The target is TnpV protein from Eubacteriales.

Target sequence: MEKYDENENLKKEYYDESNGLWYKLKGDYYYPMIAVPKQEKISLGKYGRARLNYIKQHKKYLYTELMMTGTLNQHLAEIDKTANQIVNEIVCEMARKENVPIHYDGKMNQLEWVGLMNNYKNCAKEIIYSESIYY

Starting antibody Fv, numbered sequentially along each chain: VH: QVQLQQSGSELVRPGASVKLSCKASGYNFTKGLMHWVKQRPGQGLEWIGTIIAIAGVTYYDEKFKNKATLTVDTSSSTAFMQLSSLTSEDSAVYFCTRLLRDKETGGPYFYWGQGTLVTVSA VL: QAVVTQESALTTSPGETVTLTCRSSTGAITYEHLVNWVQEKPDHFFTGLIGDMNNRAPGVPARFSGSLIGHKAALTITGAQTEDESVYFCALIEFPTFVFGGGTKLTVL

Predicted complex (target, then binder):
Amino acid sequence: MEKYDENENLKKEYYDESNGLWYKLKGDYYYPMIAVPKQEKISLGKYGRARLNYIKQHKKYLYTELMMTGTLNQHLAEIDKTANQIVNEIVCEMARKENVPIHYDGKMNQLEWVGLMNNYKNCAKEIIYSESIYY
Amino acid sequence: QVQLQQSGSELVRPGASVKLSCKASGYNFTKGLMHWVKQRPGQGLEWIGTIIAIAGVTYYDEKFKNKATLTVDTSSSTAFMQLSSLTSEDSAVYFCTRLLRDKETGGPYFYWGQGTLVTVSA
Amino acid sequence: QAVVTQESALTTSPGETVTLTCRSSTGAITYEHLVNWVQEKPDHFFTGLIGDMNNRAPGVPARFSGSLIGHKAALTITGAQTEDESVYFCALIEFPTFVFGGGTKLTVL
């Protein structure tokens, strides 16, 4: 059931494949997110949203140019794609150097494996923020 | 202040290998990058490759994939470039360089090592 | 991969205003390229002049300015001086890499 997470709690958002709409939990009820087209705005990942917030505050020439030329979403999508790719490359190399499998294989404690992989991901994210997102 | 101190010039024979170093100070080397650039007379500047220090993840220009090997030693804040199977075409000045922001003026700006001359002579 | 093109050589005189340009084979240069300008002085002495299109690095004289003009990046020297005789490179930043232009030799006579 895509409405429930692994702890059987209701997700804050879920996608209904039967009608092609995202739903947001508000109180005890899910509401369709009709006013925000998923393909234009909701498809932005974490790095794209972080980039947007940064350039709005600190890179006004860039932000204005992207808005006036209609290329803002393209810029954010490219940043998000590159950031995800490089984060993955860093995580994979960190795991390889410590002989940690990149896919859980059952040989170590699952919680320990998740903890290691999350630590590698956080290190990689810090680099991506300082070397790309915050430029 | 950012400083990039490169190793001294090298005179080497064709077919040999050489390992150049670049010691960094004034920024967080471990959570940063280092770039390497080649300059020959009349060729301008050629990007060789980039290394992300913490994981040793590397990116190379296609022309240098089988020529250059980038490594780091994070404990000494030192980046290395090994050039293999040297030919006369490898005679050049090699730079380490780094893009960094300045707190007051923004940027980022390039900061350069002093360069290392490699001469390949029979 | 982008090919970044600059004038191969320009000549100016002391006190004149000169503009060097930088263009990309892949399309218009924009503010997202974080354009940098680098000066090479004799004996392979490189210094950063301009970052993020129009920011002057610390200690760079005010006569140097960077700008975006149409689809090109530009470095303008307002009131050129004889010591400005150098080779100037532009660079487009494409994290985690960058691409240099071929360099412009500026002669000040």

All structures and binding effects here are computed predictions, not measurements.

## Variant 1

Q: Light-chain Glu94 makes no steady target contact. Would replacing it with Pro give a stronger or weaker candidate?

A: Stronger, the prediction suggests, and this becomes the current lead. Pro94 has no lasting contact either, so contacts do not explain the gain. Proline may stiffen the loop carrying light-chain Phe95.

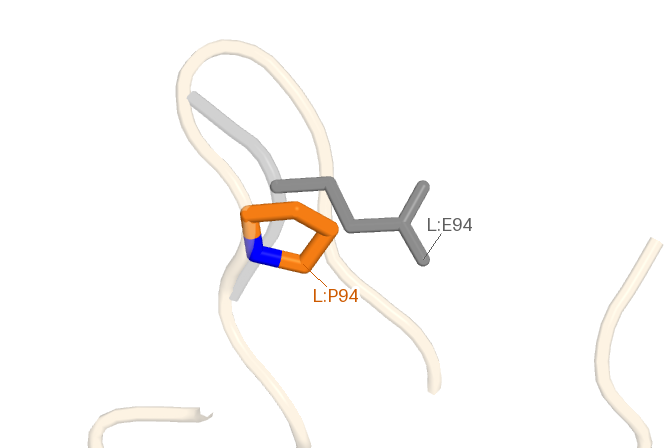
Light-chain Glu94 to Pro, with the old side chain gray and the new orange; target residues, blue in close-ups, are too distant to appear. These views use one predicted model apiece and draw its polar contacts as dashes; some don't hold up in repeat predictions, and the text doesn't count them.

## Variant 2

Q: Light-chain Phe95 nestles against target Ile86, Ile128, Glu131 and Ser132. How does Phe95 to Leu compare with the current lead?

A: It probably underperforms by a wide margin and is dropped. No reliable bound arrangement emerges. This partly hydrophobic patch may need the broad phenyl ring.

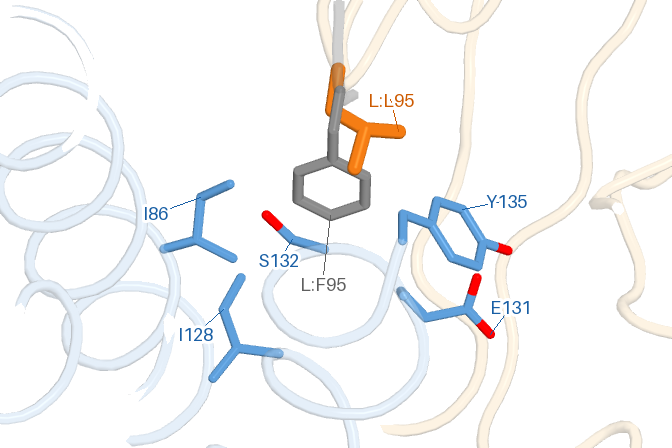
Light-chain Phe95 to Leu, overlaid on the earlier pose, with target Ile86, Ile128, Glu131 and Ser132.

## Variant 3

Q: Light-chain Glu32 touches target Leu62 and His75, hydrogen-bonding to the latter. Does binding go down after Glu32 to Ala?

A: No, predicted binding goes up, making this the current lead. Ala32 only grazes target Leu62, Glu65 and His75. Removing a negative charge near Glu65 may outweigh the lost hydrogen bond.

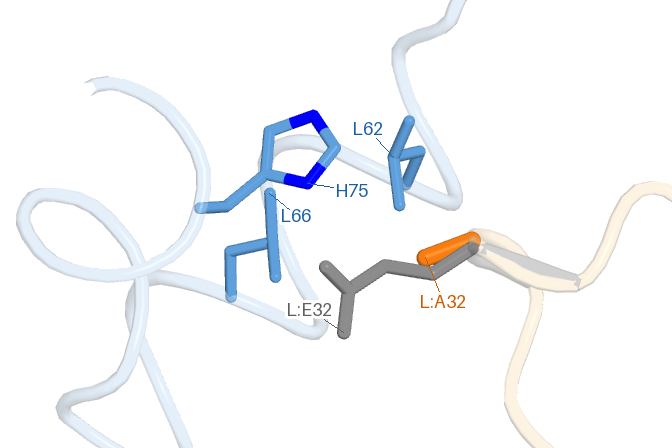
Light-chain Glu32 to Ala, with target Leu62, Leu66 and His75.

## Variant 4

Q: Light-chain Ala57 has no stable target contact. What is the verdict on Ala57 to Lys?

A: Indifferent: no real change is predicted, and the current lead stays. Lys57 finds no partner either, which probably explains the tolerance.

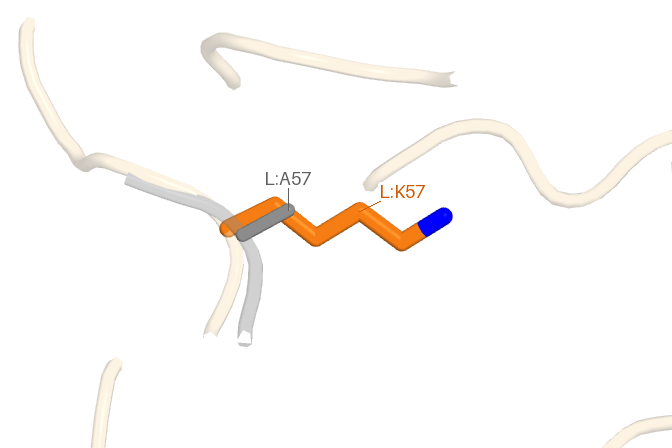
Light-chain Ala57 to Lys, with no target residue close enough to draw.

## Variant 5

Q: This variant combines heavy-chain Leu100 to Gln and Arg101 to Lys with light-chain Ala57 to Lys and Phe98 to Ile. Leu100 brushes target Tyr135, while Arg101 lies against target Tyr134 and Tyr135 and hydrogen-bonds to the Tyr134 backbone. Neither light-chain residue engages the target. Is it worth pursuing?

A: Yes, it is predicted to bind better, and all four replacements enter the current lead. Lys101 keeps the backbone bond and Tyr135 packing, and restores a hydrogen bond to target Tyr54 present in the starting design. The other three make no steady contact. That bond may help, but no replacement can be credited alone.

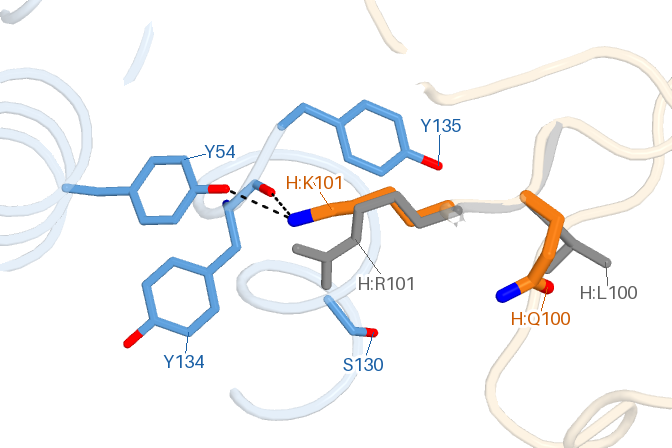
Heavy-chain Arg101 to Lys and Leu100 to Gln, with target Tyr54, Tyr134 and Tyr135.

## Variant 6

Q: Heavy-chain Leu33 to Lys and Ile52 to Leu join light-chain Leu34 to Val and Phe95 to Trp. On the target, Leu33 touches Glu131, Ile52 meets Ile90 and Ile127, Leu34 meets Tyr135, and Phe95 covers the Ile86 patch. Should this combination be avoided?

A: Yes, modelled binding drops, so it is discarded. Lys33 gains a salt bridge to target Glu131 and Trp95 retains the patch, but Leu52 loses Ile127 and Val34 loses Tyr135. Lost packing may outweigh the new polar bonds.

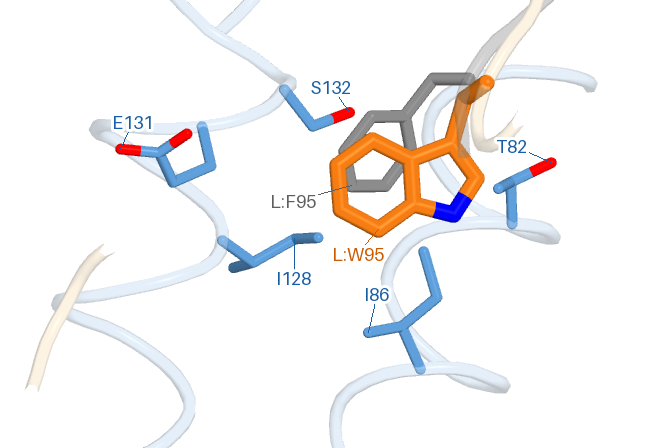
Light-chain Phe95 to Trp, with target Ile86, Ile128, Glu131 and Ser132.

## Variant 7

Q: Heavy-chain Ala55 to Ile and Tyr59 to Asn accompany light-chain Tyr31 to Glu and Phe95 to Ile. Ala55 contacts target Ile90, Glu93 and Lys97; Tyr59, target Ile86 and Glu89; Tyr31, target Tyr61, Leu62 and Glu65; and Phe95, its usual patch. Would this candidate be stronger or weaker?

A: Far weaker in the prediction, so the current lead stands. Its placement is too uncertain to assign contacts. Removing three aromatic rings plausibly costs considerable packing.

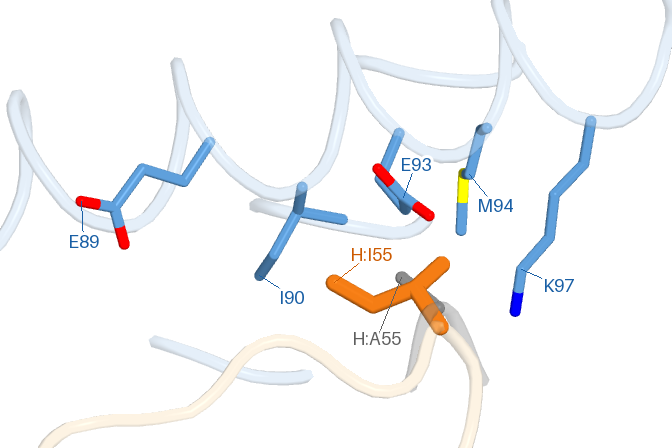
Heavy-chain Ala55 to Ile, with target Ile90, Glu93 and Lys97.

## Variant 8

Q: Heavy-chain Val57 rests on target Glu89, Ile90 and Glu93. How does Val57 to Trp compare with the current lead?

A: It is expected to underperform and is set aside. Trp57 hydrogen-bonds to Glu89 but loses Ile90, while heavy-chain Ile54 loses target Ile127. The bulky ring may disturb the loop's hydrophobic fit.

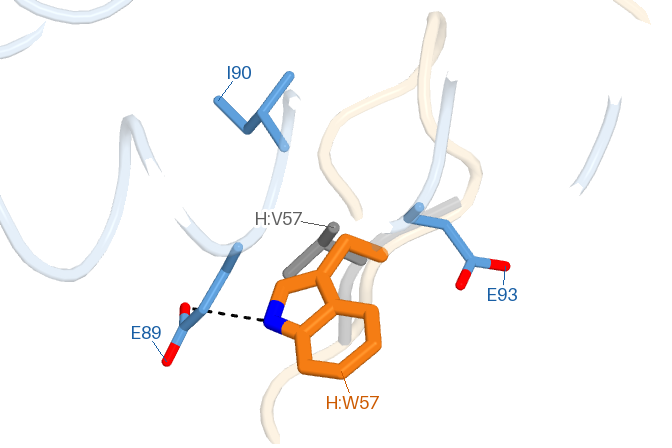
Heavy-chain Val57 to Trp, with target Glu89, Ile90 and Glu93.

## Variant 9

Q: Heavy-chain Asn28 has no consistent target partner. Does binding fall after Asn28 to Thr?

A: No, predicted binding stays about level, and the current lead is retained. Thr28 also lacks a partner, suggesting a peripheral position.

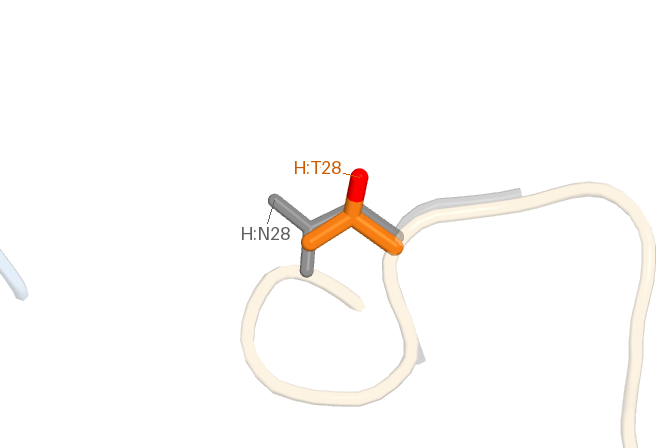
Heavy-chain Asn28 to Thr, with no target residue within drawing range.

## Variant 10

Q: Heavy-chain Pro108 leans on target Tyr135. What is the verdict on Pro108 to Gly?

A: Indifferent: computed binding hardly changes, and Pro108 stays. Gly108 only skims Tyr135, but heavy-chain Leu99 and Lys101 gain contacts with it, perhaps compensating.

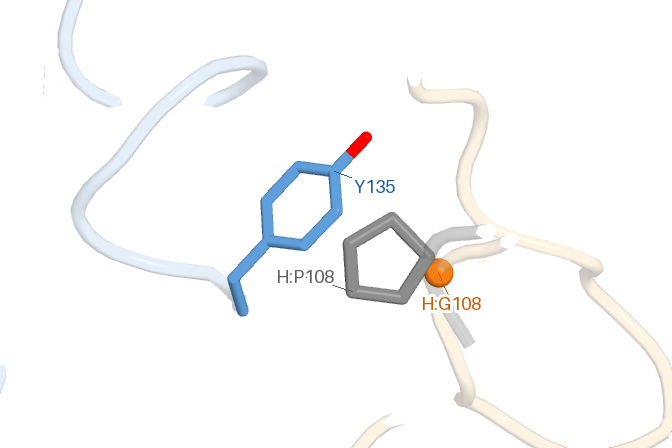
Heavy-chain Pro108 to Gly, with target Tyr135.

## Variant 11

Q: Heavy-chain Leu33 to Ile, Ile52 to Leu and Ala55 to Tyr come with light-chain Tyr31 to Met. In order, the originals contact target Glu131; Ile90 and Ile127; Ile90, Glu93 and Lys97; and Tyr61, Leu62 and Glu65. Is this worth pursuing?

A: No, it is predicted to bind far worse and is dropped. Ile33 keeps target Glu131, but Leu52 loses target Ile127 and Met31 loses target Tyr61. Tyr55 trades target Ile90 and Glu93 for Met94 and Glu98. Poorer fit at several sites probably adds up.

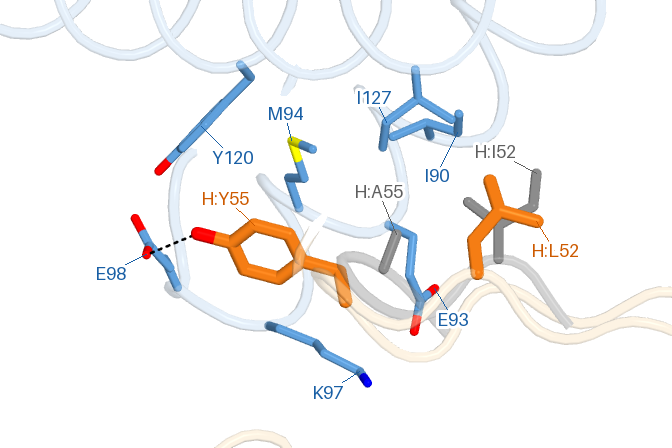
Heavy-chain Ala55 to Tyr and Ile52 to Leu, with target Ile90, Met94, Lys97, Glu98 and Ile127.

## Variant 12

Q: Heavy-chain Lys31 forms a salt bridge with target Glu126 and touches target Ile127. Should Lys31 to Arg be avoided?

A: Not necessarily; it is predicted to be neutral, though the current lead keeps Lys. Arg31 preserves the bridge and touches target Cys123 and Ile127, so either positive side chain seems to serve.

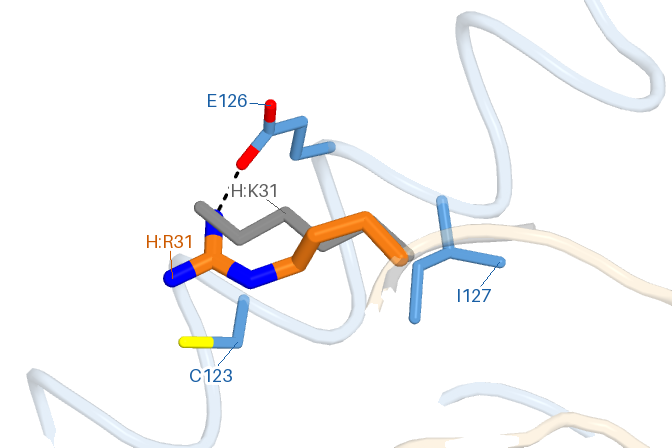
Heavy-chain Lys31 to Arg, with target Cys123, Glu126 and Ile127.

## Variant 13

Q: The replacements are heavy-chain Leu33 to Gln, Arg98 to Gly, Leu99 to Gly and Pro108 to Thr. Leu33 touches target Glu131, Arg98 forms a salt bridge with it, and Leu99 and Pro108 contact target Tyr135. Would this candidate be stronger or weaker?

A: Far weaker, the prediction suggests, so it is not kept. Gln33 still reaches Glu131, but the other three disengage. The lost bridge and a more flexible loop may both contribute.

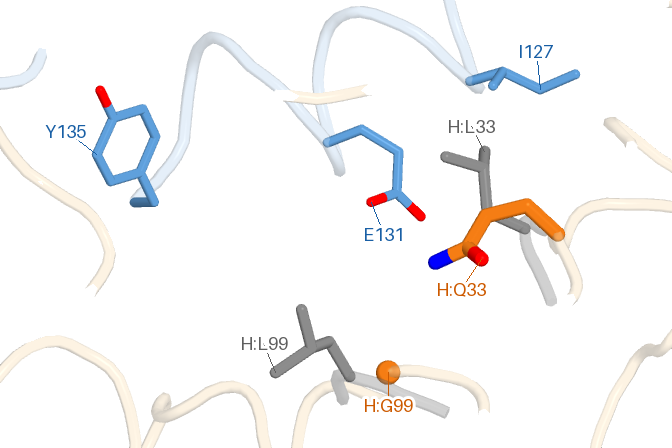
Heavy-chain Leu33 to Gln and Leu99 to Gly, with target Ile127, Glu131 and Tyr135.

## Variant 14

Q: Light-chain Asn55 makes no lasting target contact. How does Asn55 to Ile compare with the current lead?

A: Its predicted binding roughly matches, and Asn55 stays. Ile55 likewise remains unengaged, which probably explains the result.

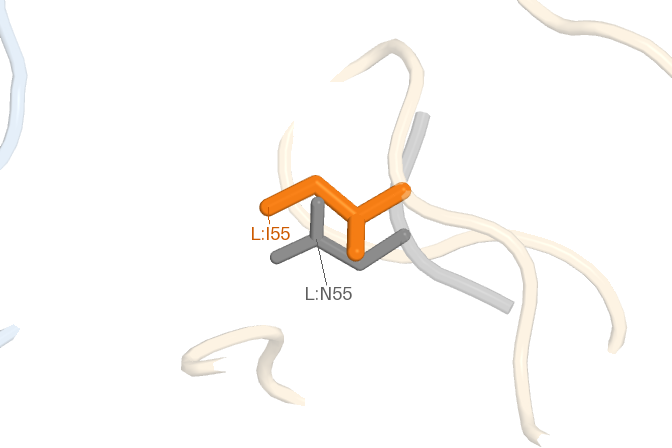
Light-chain Asn55 to Ile, with no target residue near enough to show.

## Variant 15

Q: Heavy-chain Tyr59 to Lys joins light-chain Thr30 to Ile, Asn54 to Phe and Phe95 to His. On the target, Tyr59 contacts Ile86 and Glu89, Thr30 touches Glu65, Asn54 grazes Tyr61, and Phe95 covers the Ile86 patch. Does binding go down?

A: Yes, predicted binding falls, and the current lead remains. Heavy-chain Lys59 forms a salt bridge with target Glu89 but loses Ile86. Light-chain Ile30 and Phe54 pack against target Glu65 and Tyr61 respectively, while His95 retains only target Ser132. Uncovering the hydrophobic patch may outweigh the gains.

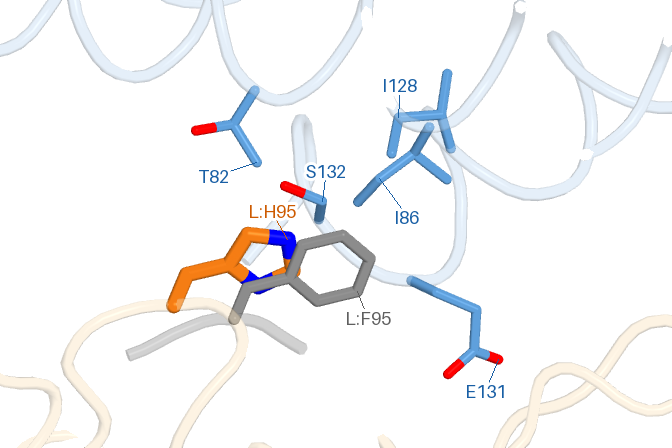
Light-chain Phe95 to His, with target Ile86, Ile128, Glu131 and Ser132.

## The final design

Variant 5 is best overall, with a confidently modelled interface and far better predicted binding than the start. It carries heavy-chain Gln100 and Lys101 and light-chain Ala32, Lys57, Pro94 and Ile98.

Final sequence: VH: QVQLQQSGSELVRPGASVKLSCKASGYNFTKGLMHWVKQRPGQGLEWIGTIIAIAGVTYYDEKFKNKATLTVDTSSSTAFMQLSSLTSEDSAVYFCTRLQKDKETGGPYFYWGQGTLVTVSA VL: QAVVTQESALTTSPGETVTLTCRSSTGAITYAHLVNWVQEKPDHFFTGLIGDMNNRKPGVPARFSGSLIGHKAALTITGAQTEDESVYFCALIPFPTIVFGGGTKLTVL

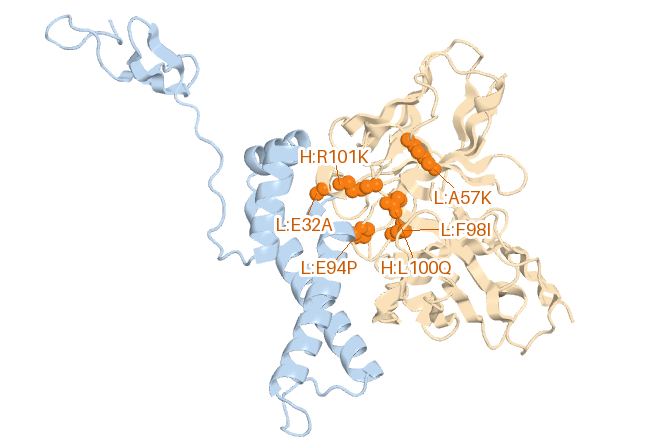
The final complex, with the target pale blue, the binder pale orange and side chains that differ from the start as orange spheres.

In the light chain, the predictions favor Phe95 against target Ile86, Ile128, Glu131 and Ser132. Every variant replacing it fares worse, although only Leu is tried alone. They also favor Pro94 beside it and small, neutral Ala over Glu at position 32. Aromatic Tyr31, against target Tyr61 and Leu62, seems worth keeping, on evidence from combined replacements.

In the heavy chain, they favor compact hydrophobic residues at 52, 54, 55 and 57, over the surface around target Ile90 and Ile127. Positive side chains at 31 and 98 pair with target Glu126 and Glu131. Heavy-chain Tyr59 spans target Ile86 and Glu89, while heavy-chain Leu99 and Lys101 hold target Tyr135.

The predictions argue against bulk at heavy-chain 57 and, less directly, against stripping side chains from heavy-chain 98 and 99 or trading hydrophobic packing for extra polar bonds.